Changing an antibody against a CopG family regulator

A glutamate on one of the target's helices is the most distinctive residue of this site, with a cluster of antibody side chains and backbone groups gathered around it. The target is a bacterial CopG family transcriptional regulator, and the binder is an antibody Fv. Nothing here comes from a binding experiment: structures and outcomes alike are computed.

Target sequence: MPTKSTKQEKNEKKYSNNIYVSPEPRKKLEEIVTEIGYKNGKVMAASAFVRYLIENYGEQAKKKILNNG

Starting design: VH: QVQLVESGGGVVQPGRSLRLSCAASGFTDGPSFMHWVRQAPGKGLEWVAVITSYTGTKYYTDSVKGRFTISRDNSKNTLYLQMNTLRAEDTAVYYCARTDLYVSGDTVKGDQVWGKGTTVTVSS VL: DIQMTQSPSSLSASVGDRVTITCRASQSVNKNVNWYQQKPGKAPKLLIYAASNLQSGVPSRFSGSGSGTDFTLTISSLQPEDFATYYCQQDLDYPITFGGGTKVEIK

Here is the predicted structure of the unmutated complex.
Amino acid sequence: MPTKSTKQEKNEKKYSNNIYVSPEPRKKLEEIVTEIGYKNGKVMAASAFVRYLIENYGEQAKKKILNNG
Amino acid sequence: QVQLVESGGGVVQPGRSLRLSCAASGFTDGPSFMHWVRQAPGKGLEWVAVITSYTGTKYYTDSVKGRFTISRDNSKNTLYLQMNTLRAEDTAVYYCARTDLYVSGDTVKGDQVWGKGTTVTVSS
Amino acid sequence: DIQMTQSPSSLSASVGDRVTITCRASQSVNKNVNWYQQKPGKAPKLLIYAASNLQSGVPSRFSGSGSGTDFTLTISSLQPEDFATYYCQQDLDYPITFGGGTKVEIK
Repeated sequence: MPTKSTKQEKNEKKYSNNIYVSPEPRKKLEEIVTEIGYKNGKVMAASAFVRYLIENYGEQAKKKILNNG
Repeated sequence: QVQLVESGGGVVQPGRSLRLSCAASGFTDGPSFMHWVRQAPGKGLEWVAVITSYTGTKYYTDSVKGRFTISRDNSKNTLYLQMNTLRAEDTAVYYCARTDLYVSGDTVKGDQVWGKGTTVTVSS
Repeated sequence: DIQMTQSPSSLSASVGDRVTITCRASQSVNKNVNWYQQKPGKAPKLLIYAASNLQSGVPSRFSGSGSGTDFTLTISSLQPEDFATYYCQQDLDYPITFGGGTKVEIK
């Protein structure tokens, strides 16, 4: 994008940078990433795990959801 | 102070059932894993089962699948092992163990506690 | 199932000796190996987790190393209280499995 439009960038994204997850699924997510961090000896961020799921299992999940119809 | 106390062991005939309990005190809410680990007389350690705190996922060693059920009652802060169709080879000291996980800097650490064990003897 | 093969099954050593115990996994477990100490009549005690991390409260003479299939527990200067049986354990995949144990006797 043109640098001159940084003050008035019209190509900025219109979506939130955060995704709400209700408390119960959020606790499960925390447990999973914390276990991975413990067993591998290095913290895994929840966002890193979500990216991993999207990149590796997103198409599978989409297919299952569409086929459940 | 975090403590685990097992109970429910005893001497039973093959084919009978027992329920082991593991009463926990001093634990805080958070990610944790609760295990049953057994040790036959004069033998090494054998992992039996696990249940996780939030996902509630359960896994078992192959020799006990279909016969043993791990569960927990959060209102009583108690872990259970229901042992059905007991066999002579199930004779062991049964330990319960709990690991509470927490983030520390760029690592994750665990506070691990074991009970003293309860003895199960299966003999005819 | 992942088998953990531990060696030696027993050893005798003098106070002050360097002791090395090895463990081999039947397939790669990355760094997902823990080491336990068990004294007669007592529950196991975690010494090392994730191959090389020292559990809180464990003396620094204990150390762990390895990745993949080959793992080592080292006691740099054996003390009288280190008389025990030591177990490795993989926790990458279910069922969780222990090695057969190494009994350390002090001469």

Numbering runs sequentially along each chain. Antibody residues are marked heavy or light, and all others belong to the target.

The glutamate is E31. At the start it hydrogen bonds with heavy T52, S53, Y54 and T55 in CDR-H2, while heavy P31 and F33 in CDR-H1 rest against it. Further along, CDR-H3 covers the target's Y38 and the loop residue V43, and the light chain meets Y38 and K39. Each trial builds on the best design so far and is compared with it.

What do heavy P31V and T52K do?

Result: The modelled interaction gets stronger, and both changes are kept. Heavy V31 sits against E31 and T34, as the proline did. Heavy K52 gives up the threonine's hydrogen bond to E31 but lies along that residue and forms a salt bridge with E35. A long, positive side chain suits this acidic face and probably helps, though the valine may contribute too.

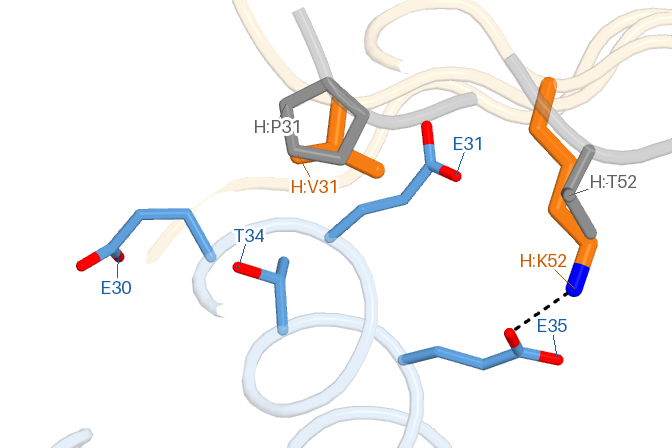
Heavy P31V and T52K near E31, T34 and E35, with old side chains gray, new ones orange and target residues blue. These views use one predicted model apiece and draw its polar contacts as dashes; only those that persist from model to model count as bonds in the text.

How do heavy G30T and K52T fare with light K31R?

Result: They come out behind in the prediction. Heavy T52 regains its hydrogen bond to E31 but loses the salt bridge with E35, the likeliest cost. Heavy T30 makes no lasting contact, and light R31 only grazes N40.

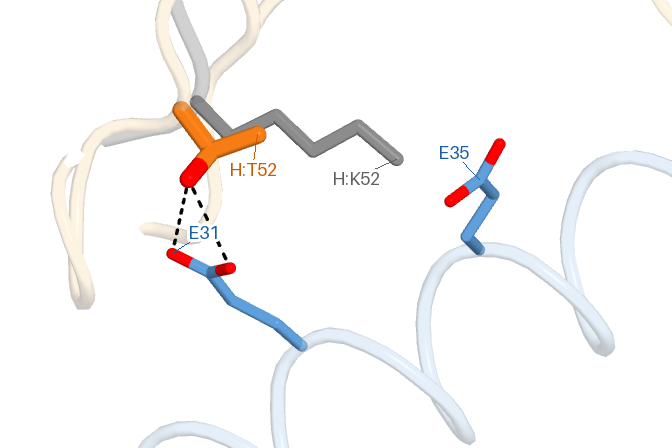
Heavy K52T beside E31 and E35.

What happens with heavy T55R and light Y94E?

Result: The modelled interaction gets weaker. Heavy T55 lay against K28 and hydrogen bonded to E31 through both backbone and side chain. The arginine trades all this for a salt bridge with E24, apparently a poor exchange. Light E94 also loses the tyrosine's faint contact with E35.

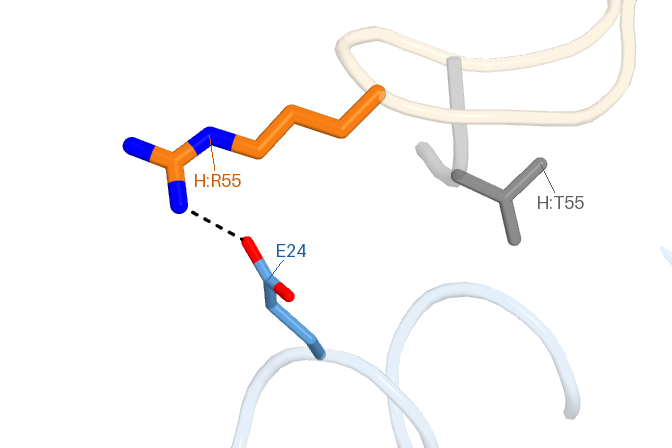
Heavy T55R near E24, with the old binder laid onto the new pose.

What about heavy G110Q with light N32Y and D91T?

Result: The trio is predicted to destabilize the complex greatly. Light D91 held K39 through packing and a backbone hydrogen bond, while light N32 brushed K39 and heavy G110 brushed Y38. Removing a negative charge beside a lysine may hurt, but the variant has no reliable pose to show why it falls behind.

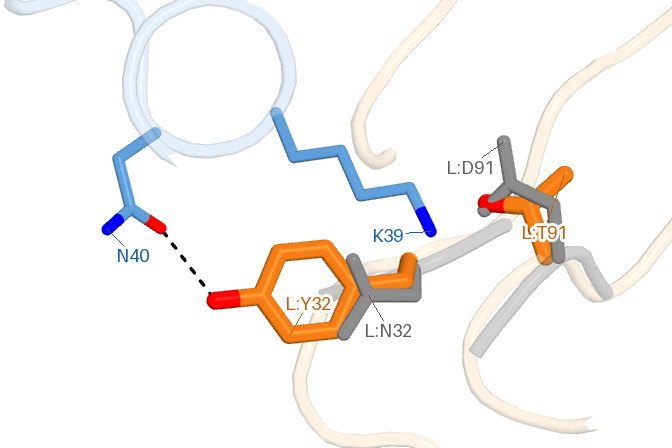
Light D91T and N32Y near K39 and N40.

How does the complex respond to heavy Y54R and K109L?

Result: The modelled interaction gets much weaker, and the pose becomes uncertain. The heavy Y54 ring lay across K27, E30 and E31, whereas heavy K109 only skimmed Y38. Arginine may be a poor substitute for that ring, especially near a target lysine.

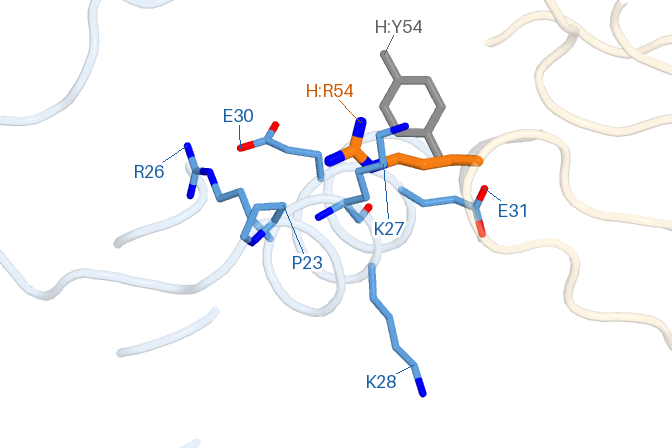
Heavy Y54R near K27, K28, E30 and E31, with the variant laid onto the earlier pose.

And heavy Y54D with light Y49E?

Result: This pair comes out far behind in the prediction, with no dependable pose. Two rings disappear, one from the helix around E31 and one, in the light framework, from Y38. Carboxylates offer less packing surface, and heavy D54 might also be repelled by E30 and E31.

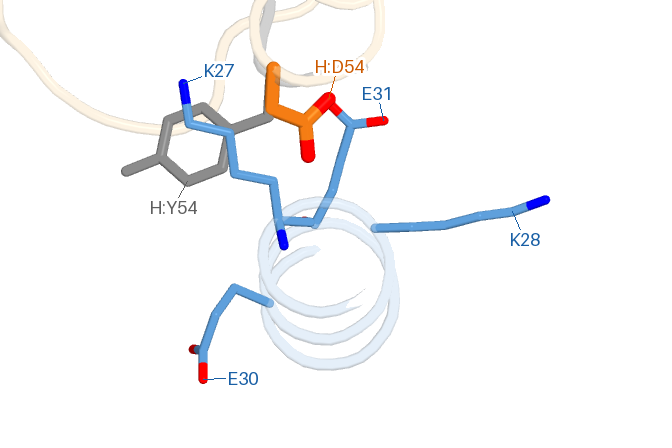
Heavy Y54D near K27, E30 and E31, with the variant laid onto the earlier pose.

Where do heavy V108P and light D91R lead?

Result: They are predicted to destabilize the complex. Heavy P108 keeps the valine's contacts with G37, Y38 and V43 and adds G41 and K42, but the backbone hydrogen bond between heavy D106 and V43 disappears. Light R91 keeps its backbone bond to K39 yet stops packing against it. A distorted loop or like charges could be responsible.

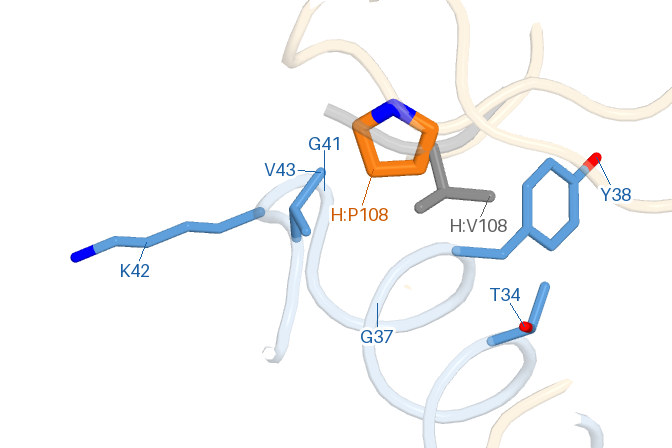
Heavy V108P among G37, Y38, G41, K42 and V43.

What is the effect of heavy F33A and light D91W?

Result: The modelled interaction gets far weaker. Alanine removes the ring that rested on E31 and E35, and tryptophan puts bulk where a small acid met K39. Either could matter, and no trustworthy pose emerges to separate them.

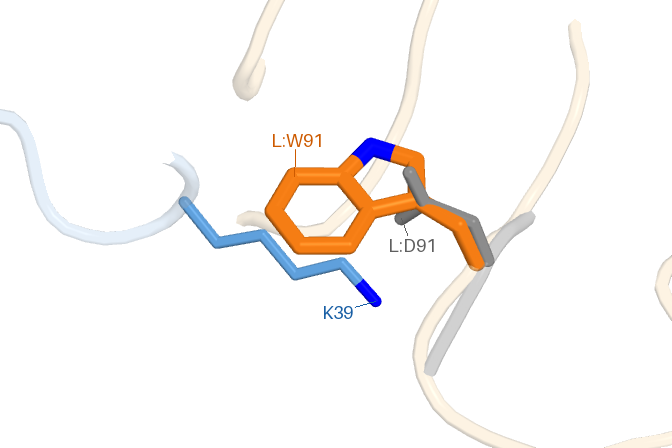
Light D91W near K39, with the variant laid onto the earlier pose.

What follows from heavy Y54F and light Y49F?

Result: The prediction stays about level, and neither change is kept. Heavy F54 still covers K27, E30 and E31, with its backbone bond to E31 intact, and light F49 still meets Y38. The hydroxyls seem dispensable as long as the rings remain.

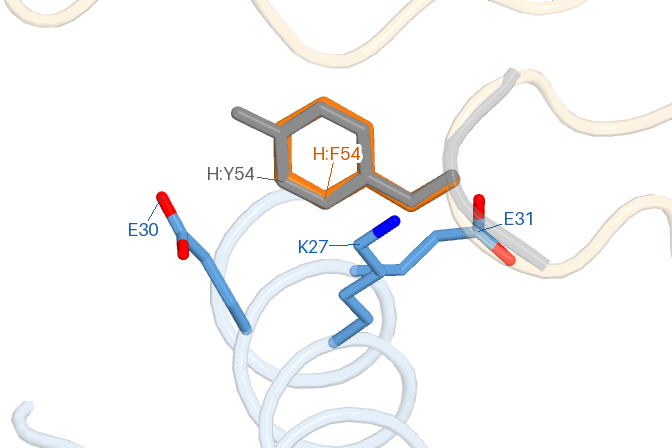
Heavy Y54F against K27, E30 and E31.

How do heavy K52T and S53A perform together?

Result: The pair comes out behind in the prediction. The salt bridge with E35 goes again, and although heavy T52 bonds to E31, the backbone hydrogen bonds from heavy positions 53, 54 and 55 to that glutamate all vanish. CDR-H2 appears to lose its close fit.

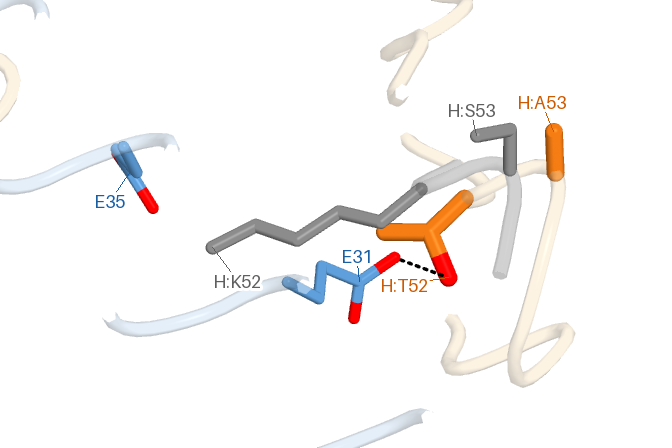
Heavy K52T and S53A beside E31 and E35.

What comes of heavy F33Y and T55V with light Y94L?

Result: The modelled interaction gets weaker. Valine resembles threonine in shape and still touches K28 and E31, but it has no hydroxyl, and both hydrogen bonds from this position to E31 are lost. Heavy Y33 gains a bond to E35 while leaving E31, and light L94 drops out of contact. The looser hold on E31 plausibly outweighs the gain.

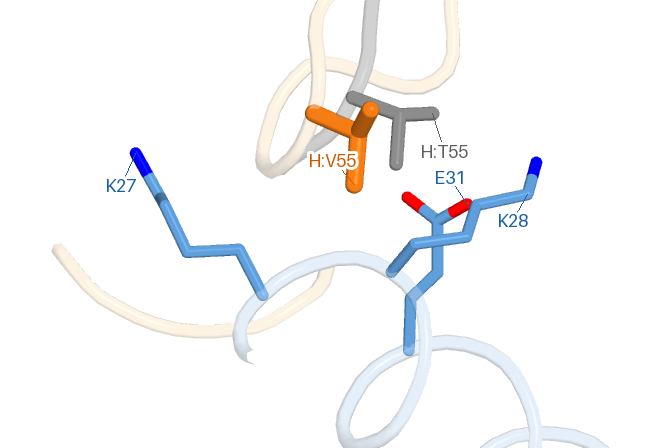
Heavy T55V near K27, K28 and E31.

What if the changes are heavy F33L and T55P?

Result: These are predicted to destabilize the complex. Heavy L33 reaches E35 but no longer E31. Proline has neither a hydroxyl nor a backbone NH to donate, and heavy P55 keeps none of the threonine's contacts.

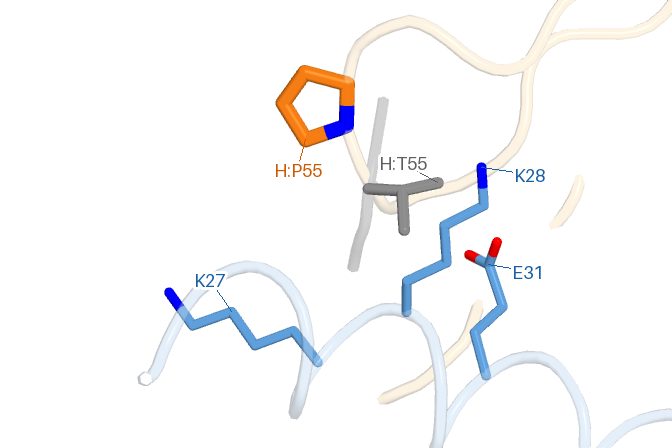
Heavy T55P near K27, K28 and E31.

How do heavy D106E and light N32W compare?

Result: They come out behind in the prediction. Heavy E106 preserves the backbone bond to V43. Light W32 lies against K39 and N40, where asparagine hardly made contact, but light D91 stops packing on K39 and light Y49 leaves Y38. The large ring may displace its neighbours.

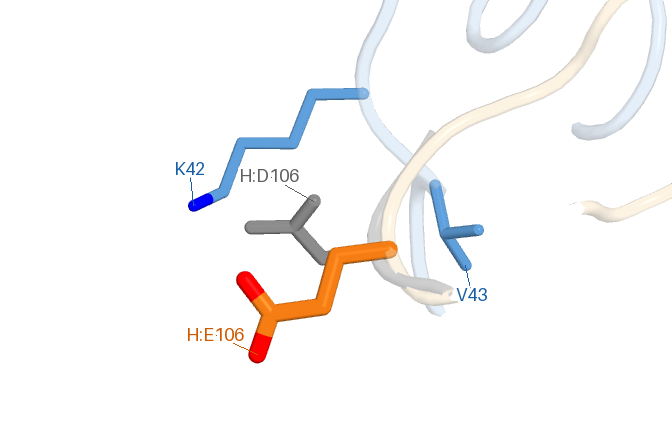
Heavy D106E beside K42 and V43.

What do heavy D106N and K109R bring?

Result: The modelled interaction is essentially unchanged, so the pair is set aside. Heavy N106 makes the same backbone bond to V43, which needs no side-chain charge. Heavy R109 only skims Y38, as the lysine did.

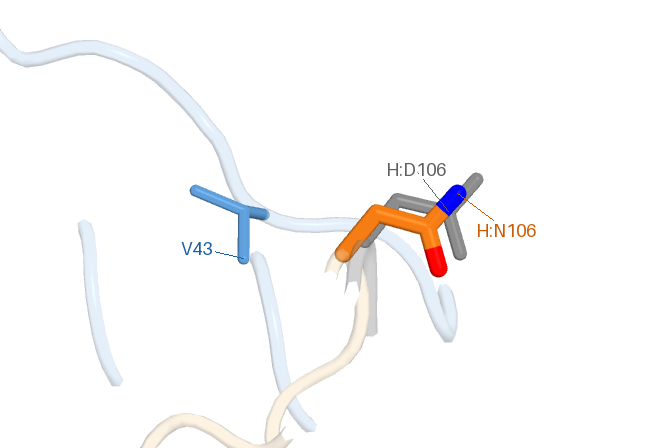
Heavy D106N beside V43.

What happens with heavy T55D, heavy G110A and light Y49G?

Result: The modelled interaction gets weaker, and the pose is unreliable. Aspartate puts a negative charge where heavy T55 bonded to the acidic E31, and glycine removes the light Y49 ring from Y38. Both are plausible costs, while the part played by heavy A110 is unclear.

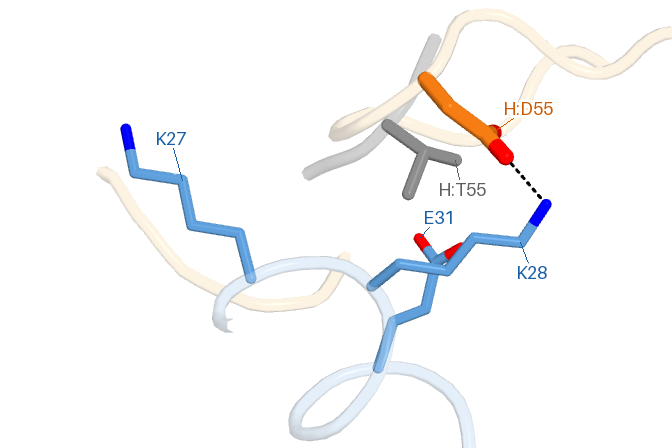
Heavy T55D near K27, K28 and E31.

What about heavy V31G, G105Y and K109D?

Result: The set comes out far behind in the prediction. Glycine removes the side chain that rested on E31 and T34. The other two changes add bulk near V43 and reverse a charge near Y38, at positions that made only glancing contact. Without a credible pose, the cause stays open.

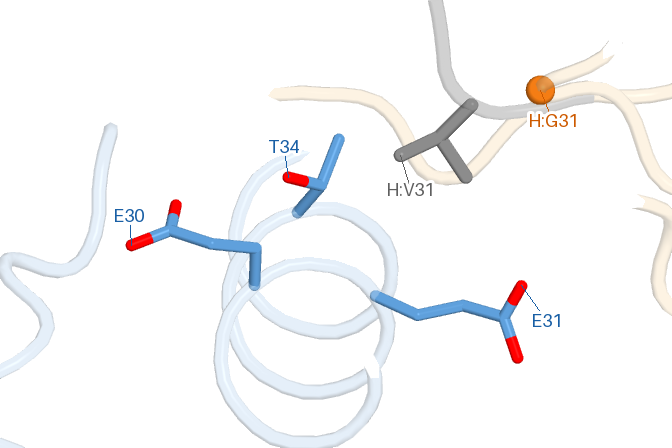
Heavy V31G near E30, E31 and T34, with the variant laid onto the earlier pose.

How do heavy D29E and light N30R fare?

Result: They are predicted to stabilize the complex greatly, and both are kept. Neither position had a steady contact before. Light R30 now reaches far enough to hydrogen bond with N40, and light N32 and L92 gain hydrogen bonds to K39, although light Y49 leaves Y38. Heavy E29 merely brushes K27. The firmer hold on the helix end is the likelier explanation, but the changes are not tested apart.

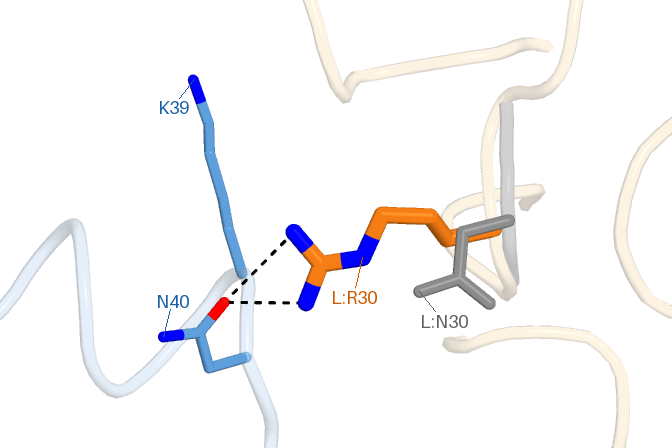
Light N30R near K39 and N40, with the old binder laid onto the new pose.

What do heavy S53G, D106N and G110M do?

Result: The modelled interaction gets stronger, and all three are kept. Heavy G53 and N106 preserve their backbone bonds to E31 and V43. Heavy M110 lays a flexible, nonpolar side chain against Y38, which glycine scarcely reached, and light D91 now packs there too. Better coverage of that ring may explain the gain, though no change is isolated.

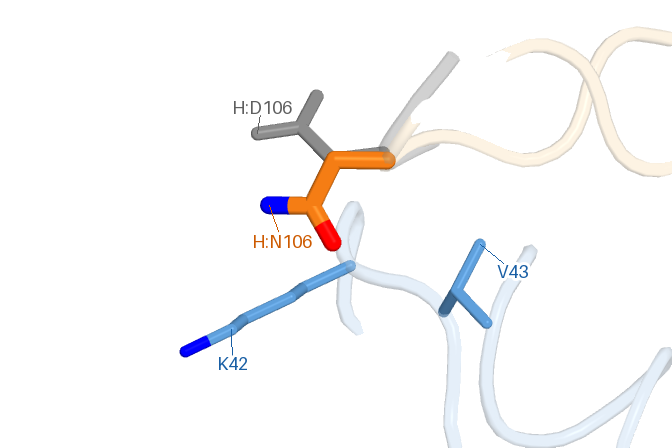
Heavy D106N beside K42 and V43.

The best design overall carries heavy D29E, P31V, T52K, S53G, D106N and G110M, plus light N30R. It comes out far ahead of the start in the prediction, with a confidently modelled interface.

Final design: VH: QVQLVESGGGVVQPGRSLRLSCAASGFTEGVSFMHWVRQAPGKGLEWVAVIKGYTGTKYYTDSVKGRFTISRDNSKNTLYLQMNTLRAEDTAVYYCARTDLYVSGNTVKMDQVWGKGTTVTVSS VL: DIQMTQSPSSLSASVGDRVTITCRASQSVRKNVNWYQQKPGKAPKLLIYAASNLQSGVPSRFSGSGSGTDFTLTISSLQPEDFATYYCQQDLDYPITFGGGTKVEIK

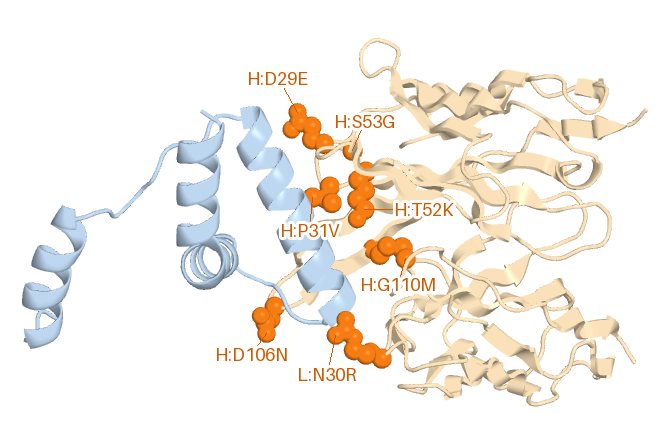
The whole final complex, with the target pale blue, the binder pale orange and side chains that differ from the start as orange spheres.

So what does this target want from a binder? On its acidic face, the predictions favor backbone hydrogen bonds from heavy positions 53 to 55 to E31, a threonine hydroxyl at heavy 55, and a lysine at heavy 52 to pair with E35. Around these they favor valine at heavy 31, phenylalanine at heavy 33 and an aromatic ring at heavy 54.

Toward the end of the helix, they favor nonpolar heavy L101, V108 and M110 against Y38, and a backbone bond from heavy 106 to V43, with aspartate or asparagine serving equally. Light R30 supplies a long hydrogen-bond donor for N40, while the small, polar light N32 and D91 suit K39 and Y38.

The predictions argue against charged residues at heavy 54, replacing heavy T55, proline at heavy 108, and bulky side chains at light 32 or 91. Each of these is tried only alongside other changes, so the individual preferences remain inferences.